The binder, an antibody Fv, covers a polar, strongly charged patch of its target, an Hpt domain-containing protein from Victivallis vadensis. Two helices and the loops beside them form the patch, where acidic and arginine side chains surround a small greasy area. Hpt domains commonly pass phosphoryl groups along bacterial signalling pathways. Residues are numbered sequentially along each chain, not by an antibody scheme.

Target sequence: MKSAILDHLRENFEITGDNAVMVLDTYCQTLERHVRELGAAINDEDILKIRAVTHSMMGCSSNVGAISILKRAGEINQAAHRRDLSAARRSYALLCEEVRNLD

Starting antibody, heavy and light chains: VH: QVQLVESGGGLIQPGGSLRLSCAVSGFGGEIRAMTWVRQAPGKGLEWVSVILKSGSTSYADSVVGRFTISRDNSKNTLYLQMNSLRAEDTAVYYCASSPPSSAGSYPLSYWGQGTLVTVSS VL: DIQMTQSPSTLSASVGDRVTITCRASQSIEELLAWYQQKPGKAPKLLIYDASKLQSGVPSRFSGSGSGTEFTLTISSLQPDDFATYYCQQTYDSSRITFGQGTKVDIK

Co-folded model of the target and the binder:
Amino acid sequence: MKSAILDHLRENFEITGDNAVMVLDTYCQTLERHVRELGAAINDEDILKIRAVTHSMMGCSSNVGAISILKRAGEINQAAHRRDLSAARRSYALLCEEVRNLD
Amino acid sequence: QVQLVESGGGLIQPGGSLRLSCAVSGFGGEIRAMTWVRQAPGKGLEWVSVILKSGSTSYADSVVGRFTISRDNSKNTLYLQMNSLRAEDTAVYYCASSPPSSAGSYPLSYWGQGTLVTVSS
Amino acid sequence: DIQMTQSPSTLSASVGDRVTITCRASQSIEELLAWYQQKPGKAPKLLIYDASKLQSGVPSRFSGSGSGTEFTLTISSLQPDDFATYYCQQTYDSSRITFGQGTKVDIK
């Protein structure tokens, strides 16, 4: 996924080299924070917080071309709009697995 | 079977501090989402603070920076530390429980009896 | 914050009357509204949650309806035990809880 993000930054924003690495590192730090916040919100069954955090994740992930994270955040966001916490938990587990495999 | 029992209220001068406690029993041990709600004499209900299962906290604008909600899961006890007390903080303080719902709604199903805090010279 | 406005502030009614209390939210809260009953010197008691769902142990003469911004609590046939103050509360935002100002139901 990191190489796809670097390609997206180069192709769509002409961001390369040390600047691209900085953007990628910032995105990864933001993603880690969002994943923690989302886990706490799911544990609290806090529908509004789940919707807010996943909305932010979708925006950040779209900007850097993190398509698999964008998809999972969208699934969790839609589950929260339906108030389907079981679906949200399942998609969150898949999101956490993808984040671990990110490196 | 669920019981919530507040304590720690009393008479205090403006600028003083008090710590309220809420003892919880009947939940099978673990404290769930917990809320403080207050009611000034002859007035309506006013939310004060909440602590959620994760430990996330929120405060009403009227108390933020002065009040701190906390819990001790080993004692099944909720606390409200109240600093820089003002006359307008005079109220009966209730603790209330918000058991989780599948819809992410937190209706206050269980209430304690309340403890009176009077802030007066 | 989501402002909750109740009407009327007070009403007088007789045993057997149908009583309706209205609650308006300053923005859509979907169906996420609770109703409470409070008697003098006592803690509030949950009656209705999620706009229309009756809490366990609450008599069936109590009902709730509404969604979005407009909600009602109805007592189909008022009983002596029902003279109290009633509060609505939005449960939409669990981090910024707000109550209506209350409706007192007095004996006529």
């Amino acid at each position: 996924m990191k190489s796809a993000i670097l390609d997206h930054l180069r192709e769509n924003f002409e961001i390369t080299g040390d600047n691209a690495v900085m953007v990628l590192d910032t995105y990864c730090q933001t993603l880690e924070r969002h994943v923690r916040e989302l886990g706490a919100a799911i544990n609290d069954e806090d529908i509004l917080k789940i919707r807010a955090v996943t909305h932010s994740m979708m925006g950040c992930s779209s900007n850097v071309g993190a398509i698999s994270i964008l998809k999972r955040a969208g699934e969790i966001n839609q589950a929260a709009h339906r108030r389907d916490l079981s679906a949200a938990r399942r998609s969150y587990a898949l999101l956490c697995e993808e984040v671990r495999n990110l490196d | 079977q669920v019981q919530l029992v507040e304590s720690g209220g009393g008479l205090i001068q403006p600028g003083g501090s008090l710590r309220l406690s809420c003892a919880v029993s009947g939940f099978g041990g673990e404290i769930r989402a917990m809320t403080w709600v207050r009611q000034a004499p002859g007035k309506g209900l006013e939310w004060v603070s909440v602590i959620l299962k994760s430990g996330s906290t929120s405060y009403a604008d009227s108390v933020v920076g002065r009040f701190t909600i906390s819990r001790d899961n080993s004692k099944n006890t909720l606390y409200l530390q109240m600093n820089s007390l003002r006359a307008e903080d005079t109220a009966v303080y209730y603790c209330a429980s918000s058991p989780p719902s599948s819809a992410g709604s937190y209706p206050l199903s269980y209430w304690g009896q309340g403890t009176l805090v009077t802030v007066s010279s | 914050d989501i402002q909750m406005t109740q009407s009327p502030s007070t009403l007088s009614a007789s045993v057997g009357d149908r009583v309706t209390i209205t609650c308006r939210a300053s923005q859509s809260i979907e169906e996420l509204l609770a109703w409470y009953q409070q008697k003098p010197g006592k803690a509030p008691k949950l009656l209705i949650y999620d706009a229309s769902k009756l809490q366990s142990g609450v008599p069936s003469r109590f009902s709730g309806s509404g969604s979005g911004t407009e909600f009602t609590l109805t007592i189909s046939s008022l009983q002596p035990d029902d003279f109290a103050t009633y509060y609505c509360q939005q449960t939409y935002d669990s981090s910024r809880i707000t109550f209506g100002q209350g409706t007192k139901v007095d004996i006529k």

Both the structures and the binding outcomes described here are computed; no laboratory measurement supports them.

On the target, Asn43, Asp44, Glu45 and Asp46 make up an acidic stretch, Leu48 supplies the greasy area, and Arg51, Arg83 and Arg89 bring positive charge. In the starting model, heavy Leu52, Lys53 and Ser54 in CDR-H2 sit on Asn43 and Asp44, while heavy Pro100 and Tyr106 in CDR-H3 reach Glu45 and Asp44. From the light chain, Glu30 pairs with Arg51 and Arg83, Leu32 lies against Arg83, and Tyr92 and Asp93 cover Leu48.

## Heavy Lys53 and Ser102

This variant carries arginine in place of heavy Lys53 and aspartate in place of heavy Ser102. It is predicted to improve binding, and becomes the parent sequence. Lys53 only lies against target Asn43 and holds Asp44 through its backbone. Arg53 keeps both contacts, hydrogen-bonds to Asn43 and forms a salt bridge with Glu45, despite sitting near Arg89. Asp102 gains hydrogen bonds to target Leu85 and Ser86, where Ser102 makes only loose contact, though it comes close to the like-charged Asp84. The added polar contacts probably help, but the two mutations are not separated.

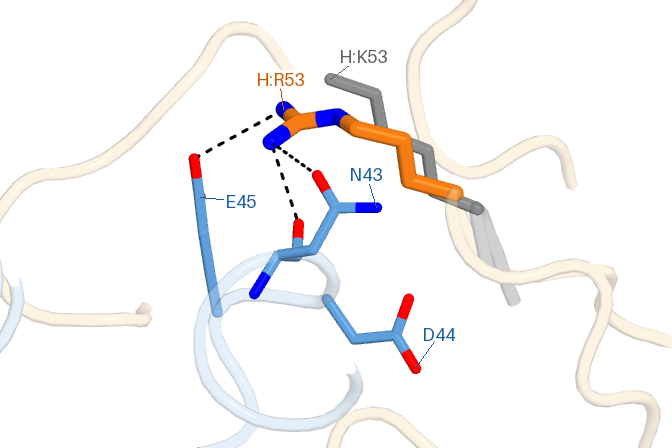
Close-up of arginine in place of heavy Lys53, with the old side chain gray, the new one orange and target residues Asn43, Asp44 and Glu45 blue. In every panel, a dashed line is a polar contact in that particular model; the text goes by what most predictions agree on, which may be fewer bonds.

## Heavy Arg32 and Gly104

Here leucine in place of heavy Arg32 joins asparagine in place of heavy Gly104. Predicted affinity is far lower, so the parent sequence stands. In the parent, Arg32 in CDR-H1 forms a salt bridge with target Glu45, and Gly104 lies loosely near Glu45, Ile47, Arg83 and Leu85. The variant's model gives no reliable placement on the target. Leucine cannot replace the charge pairing, a likely part of the problem, but the share due to Asn104 is unknown.

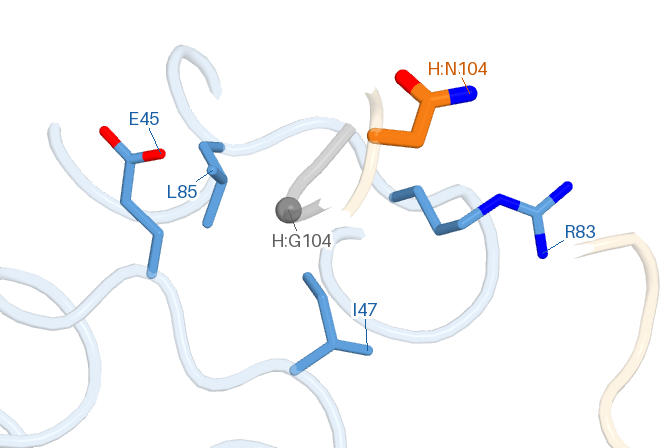
Close-up of asparagine in place of heavy Gly104, with target residues Glu45, Ile47, Arg83 and Leu85.

## Heavy Ala103

A single mutation puts arginine in place of heavy Ala103, in CDR-H3. The variant is predicted to improve binding and replaces the parent sequence. Residue 103 holds target Arg83 through its backbone before and after, and the new side chain shows no steady contact of its own. Elsewhere, light Tyr92 gains a backbone hydrogen bond to Arg83, while light Glu30 loses its salt bridge with Arg51. These shifts do not clearly account for the gain.

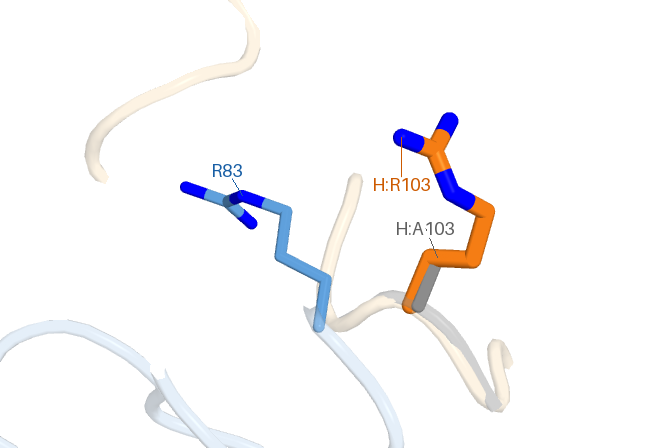
Close-up of arginine in place of heavy Ala103, with target residue Arg83.

## Heavy Ser56 and Gly104, light Ser94

Three mutations arrive together: aspartate in place of heavy Ser56, leucine in place of heavy Gly104 and glycine in place of light Ser94. The variant is predicted to impair binding severely, and the parent sequence is kept. There, Ser56 lies near target Asp44, Gly104 holds Arg83 through its backbone, and Ser94 sits near Glu45 and Asp46. None of these contacts can be read with confidence in the variant. Asp56 would bring negative charge towards an acidic stretch, which may contribute, but no single mutation can be blamed.

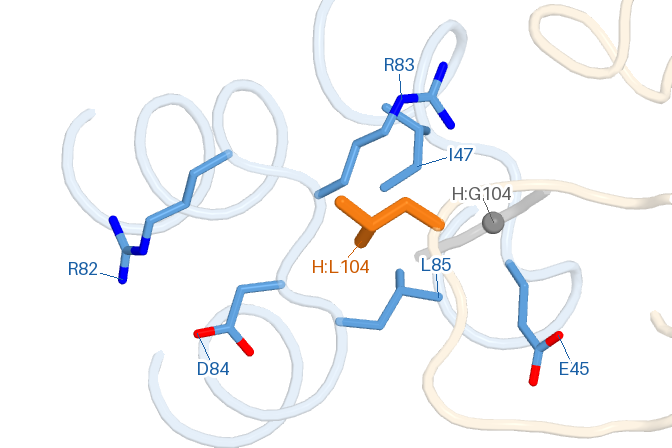
Close-up of leucine in place of heavy Gly104, with the variant laid onto the parent's pose and target residues Glu45, Ile47, Arg82, Arg83, Asp84 and Leu85.

## Heavy Ser54, Ser101 and Gly104

This variant combines phenylalanine in place of heavy Ser54, methionine in place of heavy Ser101 and asparagine in place of heavy Gly104. Its predicted affinity is far lower, leaving the parent sequence unchanged. Ser54 hydrogen-bonds to target Asp44, Ser101 holds Glu45 through its backbone, and Gly104 does the same with Arg83. In the variant the antibody moves to another surface: Phe54 lies against Lys2, Leu24, Asp25, Cys28 and Asp103, Asn104 meets Val35, and Met101 is only near Arg100. A bulky aromatic side chain probably suits the polar site at Asp44 poorly, though three changes are entangled.

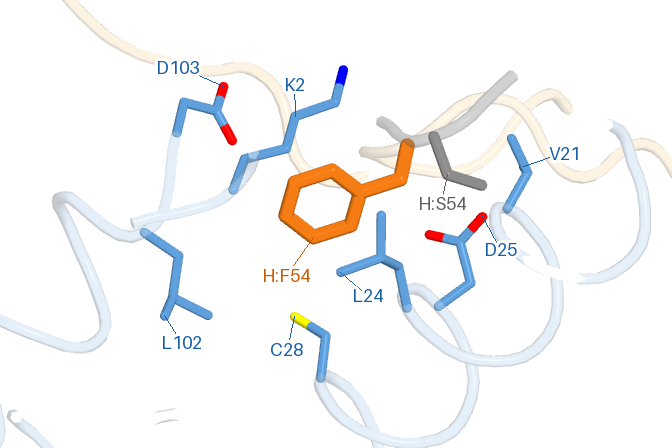
Close-up of phenylalanine in place of heavy Ser54, with the old binder laid onto the new pose and target residues Lys2, Val21, Leu24, Asp25, Cys28, Leu102 and Asp103.

## Heavy Arg53, Ser54 and Asp102

Valine in place of heavy Arg53, tyrosine in place of heavy Ser54 and histidine in place of heavy Asp102 are tried as a set. Binding is predicted to be greatly impaired; the parent sequence remains. In it, Arg53 forms a salt bridge with target Glu45, Ser54 hydrogen-bonds to Asp44, and Asp102 bonds to Leu85 and Ser86 and pairs with Arg89. The variant has no dependable modelled pose. Valine cannot make Arg53's charge pairing, a plausible contributor, but the loss belongs to the set.

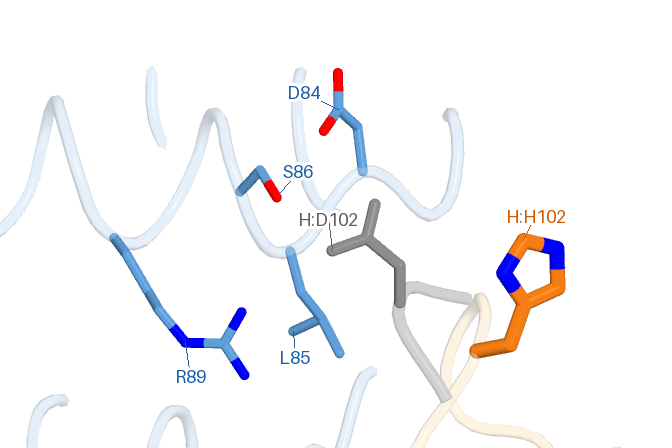
Close-up of histidine in place of heavy Asp102, with the variant laid onto the parent's pose and target residues Asp84, Leu85, Ser86 and Arg89.

## Heavy Leu52

Phenylalanine in place of heavy Leu52 is the only mutation. Predicted affinity is essentially unchanged, and the parent sequence is retained. Both side chains lie against target Asp44, so this spot appears to accept either greasy shape. The backbone hydrogen bond from heavy Gly104 to Arg83 disappears in the variant, with no evident predicted cost.

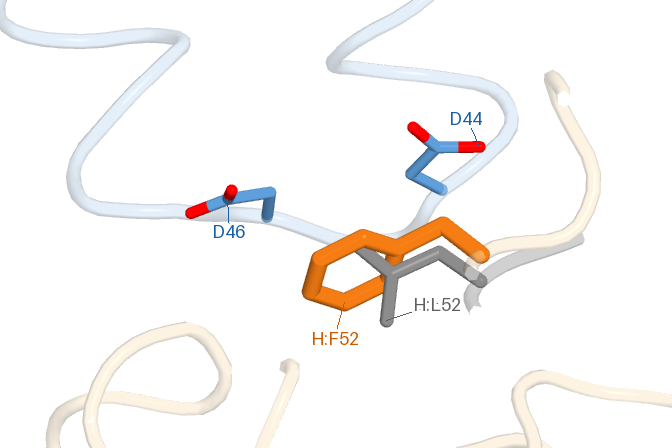
Close-up of phenylalanine in place of heavy Leu52, with target residues Asp44 and Asp46.

## Heavy Ser101 and Arg103

The next variant has threonine in place of heavy Ser101 and tyrosine in place of heavy Arg103. It is predicted to impair binding by a wide margin, so neither mutation is carried forward. Yet both residues keep their backbone hydrogen bonds, to target Glu45 and Arg83 respectively, and their new side chains touch those same residues. Light Glu30 even regains its salt bridge with Arg51. Heavy Asp102 does lose its side-chain bond to the backbone of Ser86, but the contacts leave so large a drop mostly unexplained.

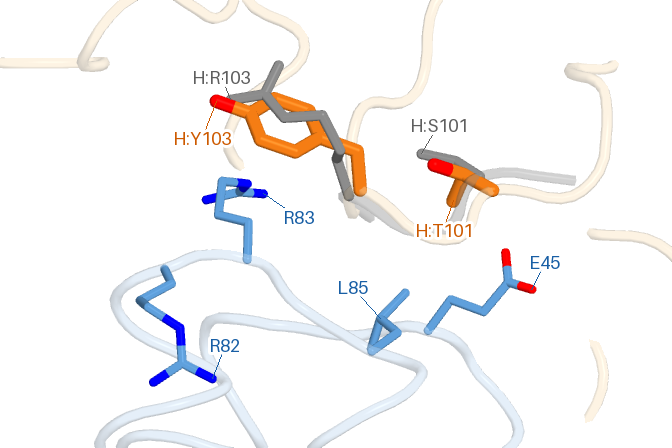
Close-up of tyrosine in place of heavy Arg103 and threonine in place of heavy Ser101, with target residues Glu45, Arg82, Arg83 and Leu85.

## Heavy Ser56, light Glu30 and Ser95

Glutamine in place of heavy Ser56 is combined with phenylalanine in place of light Glu30 and tryptophan in place of light Ser95. Predicted affinity is far lower, and the parent sequence continues. Ser56 sits near target Asp44, Glu30 forms a salt bridge with Arg83, and Ser95 lies close to Asp46. The variant's interface cannot be modelled with confidence. Phenylalanine has no charge to pair with Arg83, which may matter, but the other two mutations could also contribute.

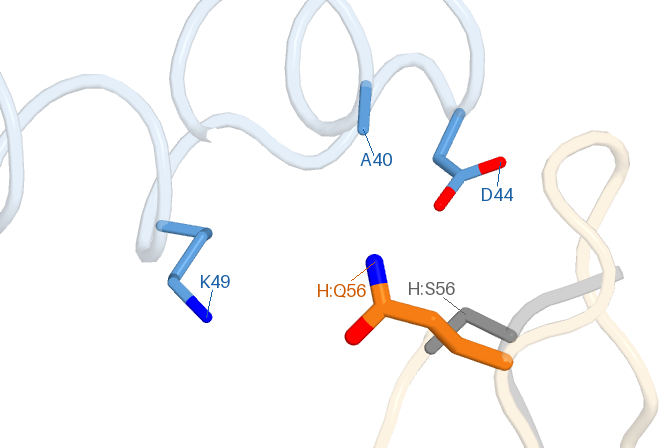
Close-up of glutamine in place of heavy Ser56, with target residues Ala40, Asp44 and Lys49.

## Light Ser95

Arginine now stands in place of light Ser95, alone. The variant is predicted to bind about as well as the parent sequence, which stays in place. Ser95 only skirts target Asp46, whereas Arg95 forms salt bridges with both Asp44 and Asp46. Light Tyr92, however, loses its backbone hydrogen bond to Arg83. The new pairing is chemically sensible, but its benefit is probably offset elsewhere.

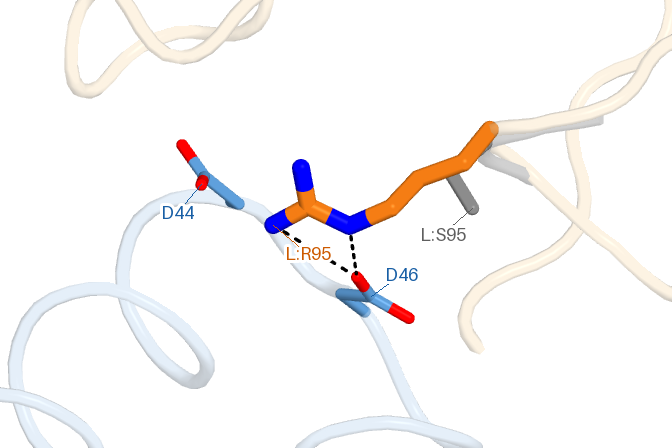
Close-up of arginine in place of light Ser95, with target residues Asp44 and Asp46.

## Heavy Arg103 and light Tyr92

Methionine in place of heavy Arg103 is paired with leucine in place of light Tyr92. Binding is predicted to be strongly impaired, and the parent sequence is unchanged. Met103 loses the backbone hydrogen bond to target Arg83 and lies loosely near Ile47, Arg83 and Leu85. Leu92 still covers Leu48 but gives up Tyr92's hydrogen bonds to Arg51 and Arg83. Leucine lacks tyrosine's hydroxyl, so lost polar contact may be part of the cause; the two mutations remain unseparated.

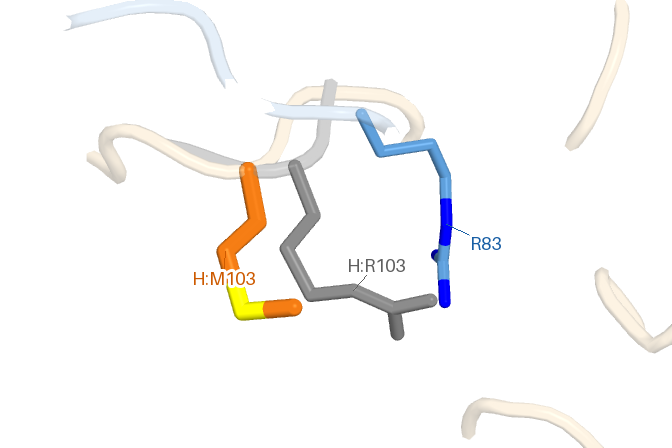
Close-up of methionine in place of heavy Arg103, with target residue Arg83.

## Light Glu31

The single mutation is aspartate in place of light Glu31. It leaves predicted affinity level with that of the parent sequence, which is kept. Neither side chain has a steady contact with the target, and both carry negative charge, so a small effect is unsurprising. Neighbouring light Glu30 regains its salt bridge with target Arg51, without a visible predicted benefit.

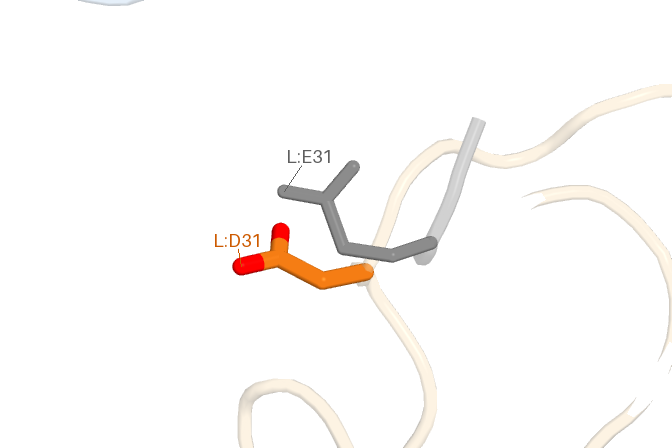
Close-up of aspartate in place of light Glu31, with no target residue close enough to be drawn.

## Light Asp93

Tyrosine replaces light Asp93 in this variant, with nothing else altered. It is predicted to impair binding, though less drastically than the worst variants, and the parent sequence holds. Asp93 and Tyr93 both lie against target Leu48, so the listed contacts do not explain the loss. Tyrosine's greater bulk may fit less comfortably here.

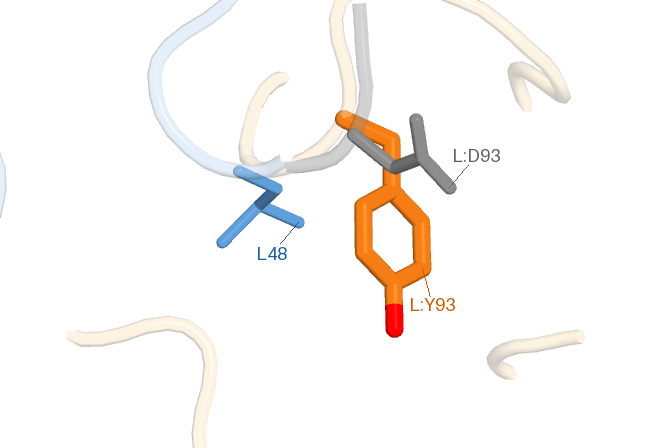
Close-up of tyrosine in place of light Asp93, with target residue Leu48.

## Heavy Ser56

Alanine in place of heavy Ser56 is tested alone. Predicted affinity does not move appreciably, so the parent sequence stays. Serine and alanine are both small and make only marginal contact with target Asp44. The serine hydroxyl therefore seems to add little.

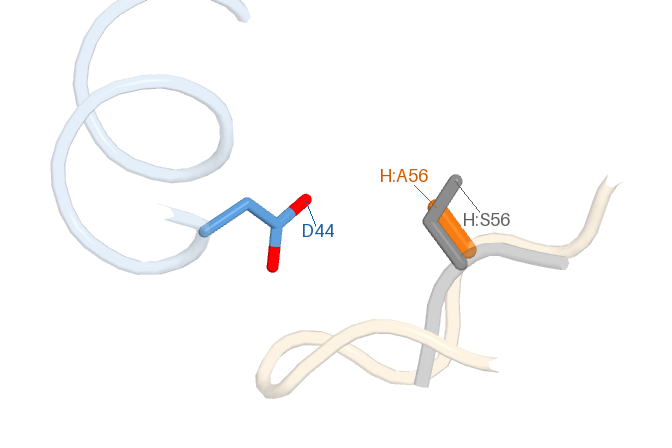
Close-up of alanine in place of heavy Ser56, with target residue Asp44.

## Heavy Ser98, Tyr106 and Ser109

The last variant brings threonine in place of heavy Ser98, serine in place of heavy Tyr106 and asparagine in place of heavy Ser109. It is predicted to improve binding, and all three mutations are carried forward. Tyr106 had hydrogen-bonded to the backbone of target Asp44 and lain against Glu45; Ser106 touches neither steadily. Heavy Arg32 takes over, bonding to the backbones of Asp44 and Glu45 and lying against Glu45. Removing the bulky tyrosine may give Arg32 room, but residues 98 and 109 have no steady target contact, and their effects are not isolated.

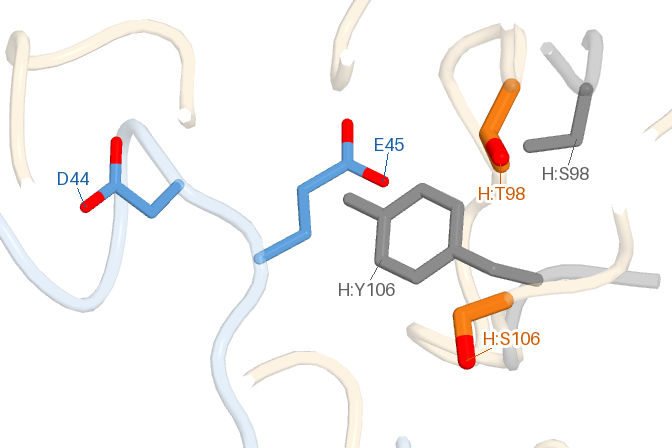
Close-up of serine in place of heavy Tyr106 and threonine in place of heavy Ser98, with target residues Asp44 and Glu45.

## The best design

This last variant is the overall best, with predicted affinity far higher than the starting antibody's. It carries Arg53, Thr98, Asp102, Arg103, Ser106 and Asn109, all in the heavy chain.

Final antibody, heavy and light chains: VH: QVQLVESGGGLIQPGGSLRLSCAVSGFGGEIRAMTWVRQAPGKGLEWVSVILRSGSTSYADSVVGRFTISRDNSKNTLYLQMNSLRAEDTAVYYCASTPPSDRGSSPLNYWGQGTLVTVSS VL: DIQMTQSPSTLSASVGDRVTITCRASQSIEELLAWYQQKPGKAPKLLIYDASKLQSGVPSRFSGSGSGTEFTLTISSLQPDDFATYYCQQTYDSSRITFGQGTKVDIK

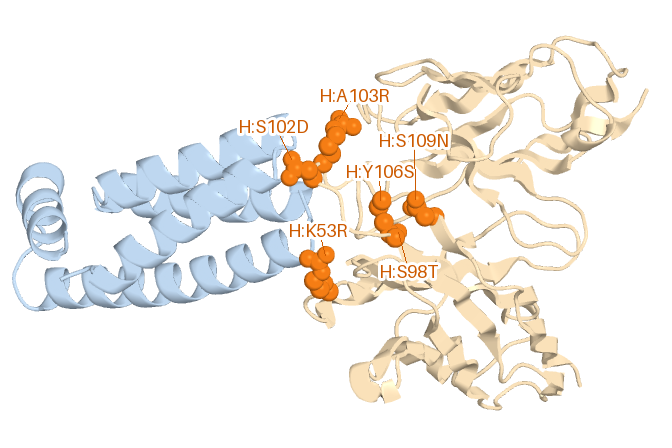
The whole final complex, with the target pale blue, the binder pale orange and the side chains that differ from the start shown as orange spheres.

## What this target wants from a binder

The predictions favor a binder that matches the patch's charges. Against the acidic stretch at target Asn43 to Glu45, they favor arginine at heavy 32 and 53, and a small polar serine at heavy 54. Both trials with a large aromatic at 54 fare far worse, though always alongside other mutations. Heavy 52 needs a greasy side chain, and leucine and phenylalanine serve equally well.

Around target Leu85, Ser86 and Arg89, aspartate at heavy 102 is favored, though never tested alone. Arginine at heavy 103 improves on alanine by itself; tyrosine and methionine there appear only in much weaker combinations. Glycine at heavy 104 is the cautious choice, since every variant that replaces it fares far worse in company. Its backbone bond to Arg83 seems dispensable, being absent from the best design.

On the light chain, the predictions favor keeping Glu30 facing Arg83, Tyr92 over Leu48 and near Arg51, and Asp93 rather than tyrosine. The evidence for Glu30 and Tyr92 comes only from combined mutations. Heavy 56 tolerates serine or alanine, while aspartate and glutamine there occur only in failing combinations. Light 95 accepts serine or arginine, but tryptophan remains doubtful for the same reason.

One added contact is no guarantee: the salt bridge between light Glu30 and target Arg51 comes and goes without tracking predicted affinity. The safer course is to preserve the charge-matched core and avoid bulky or greasy replacements at its polar positions.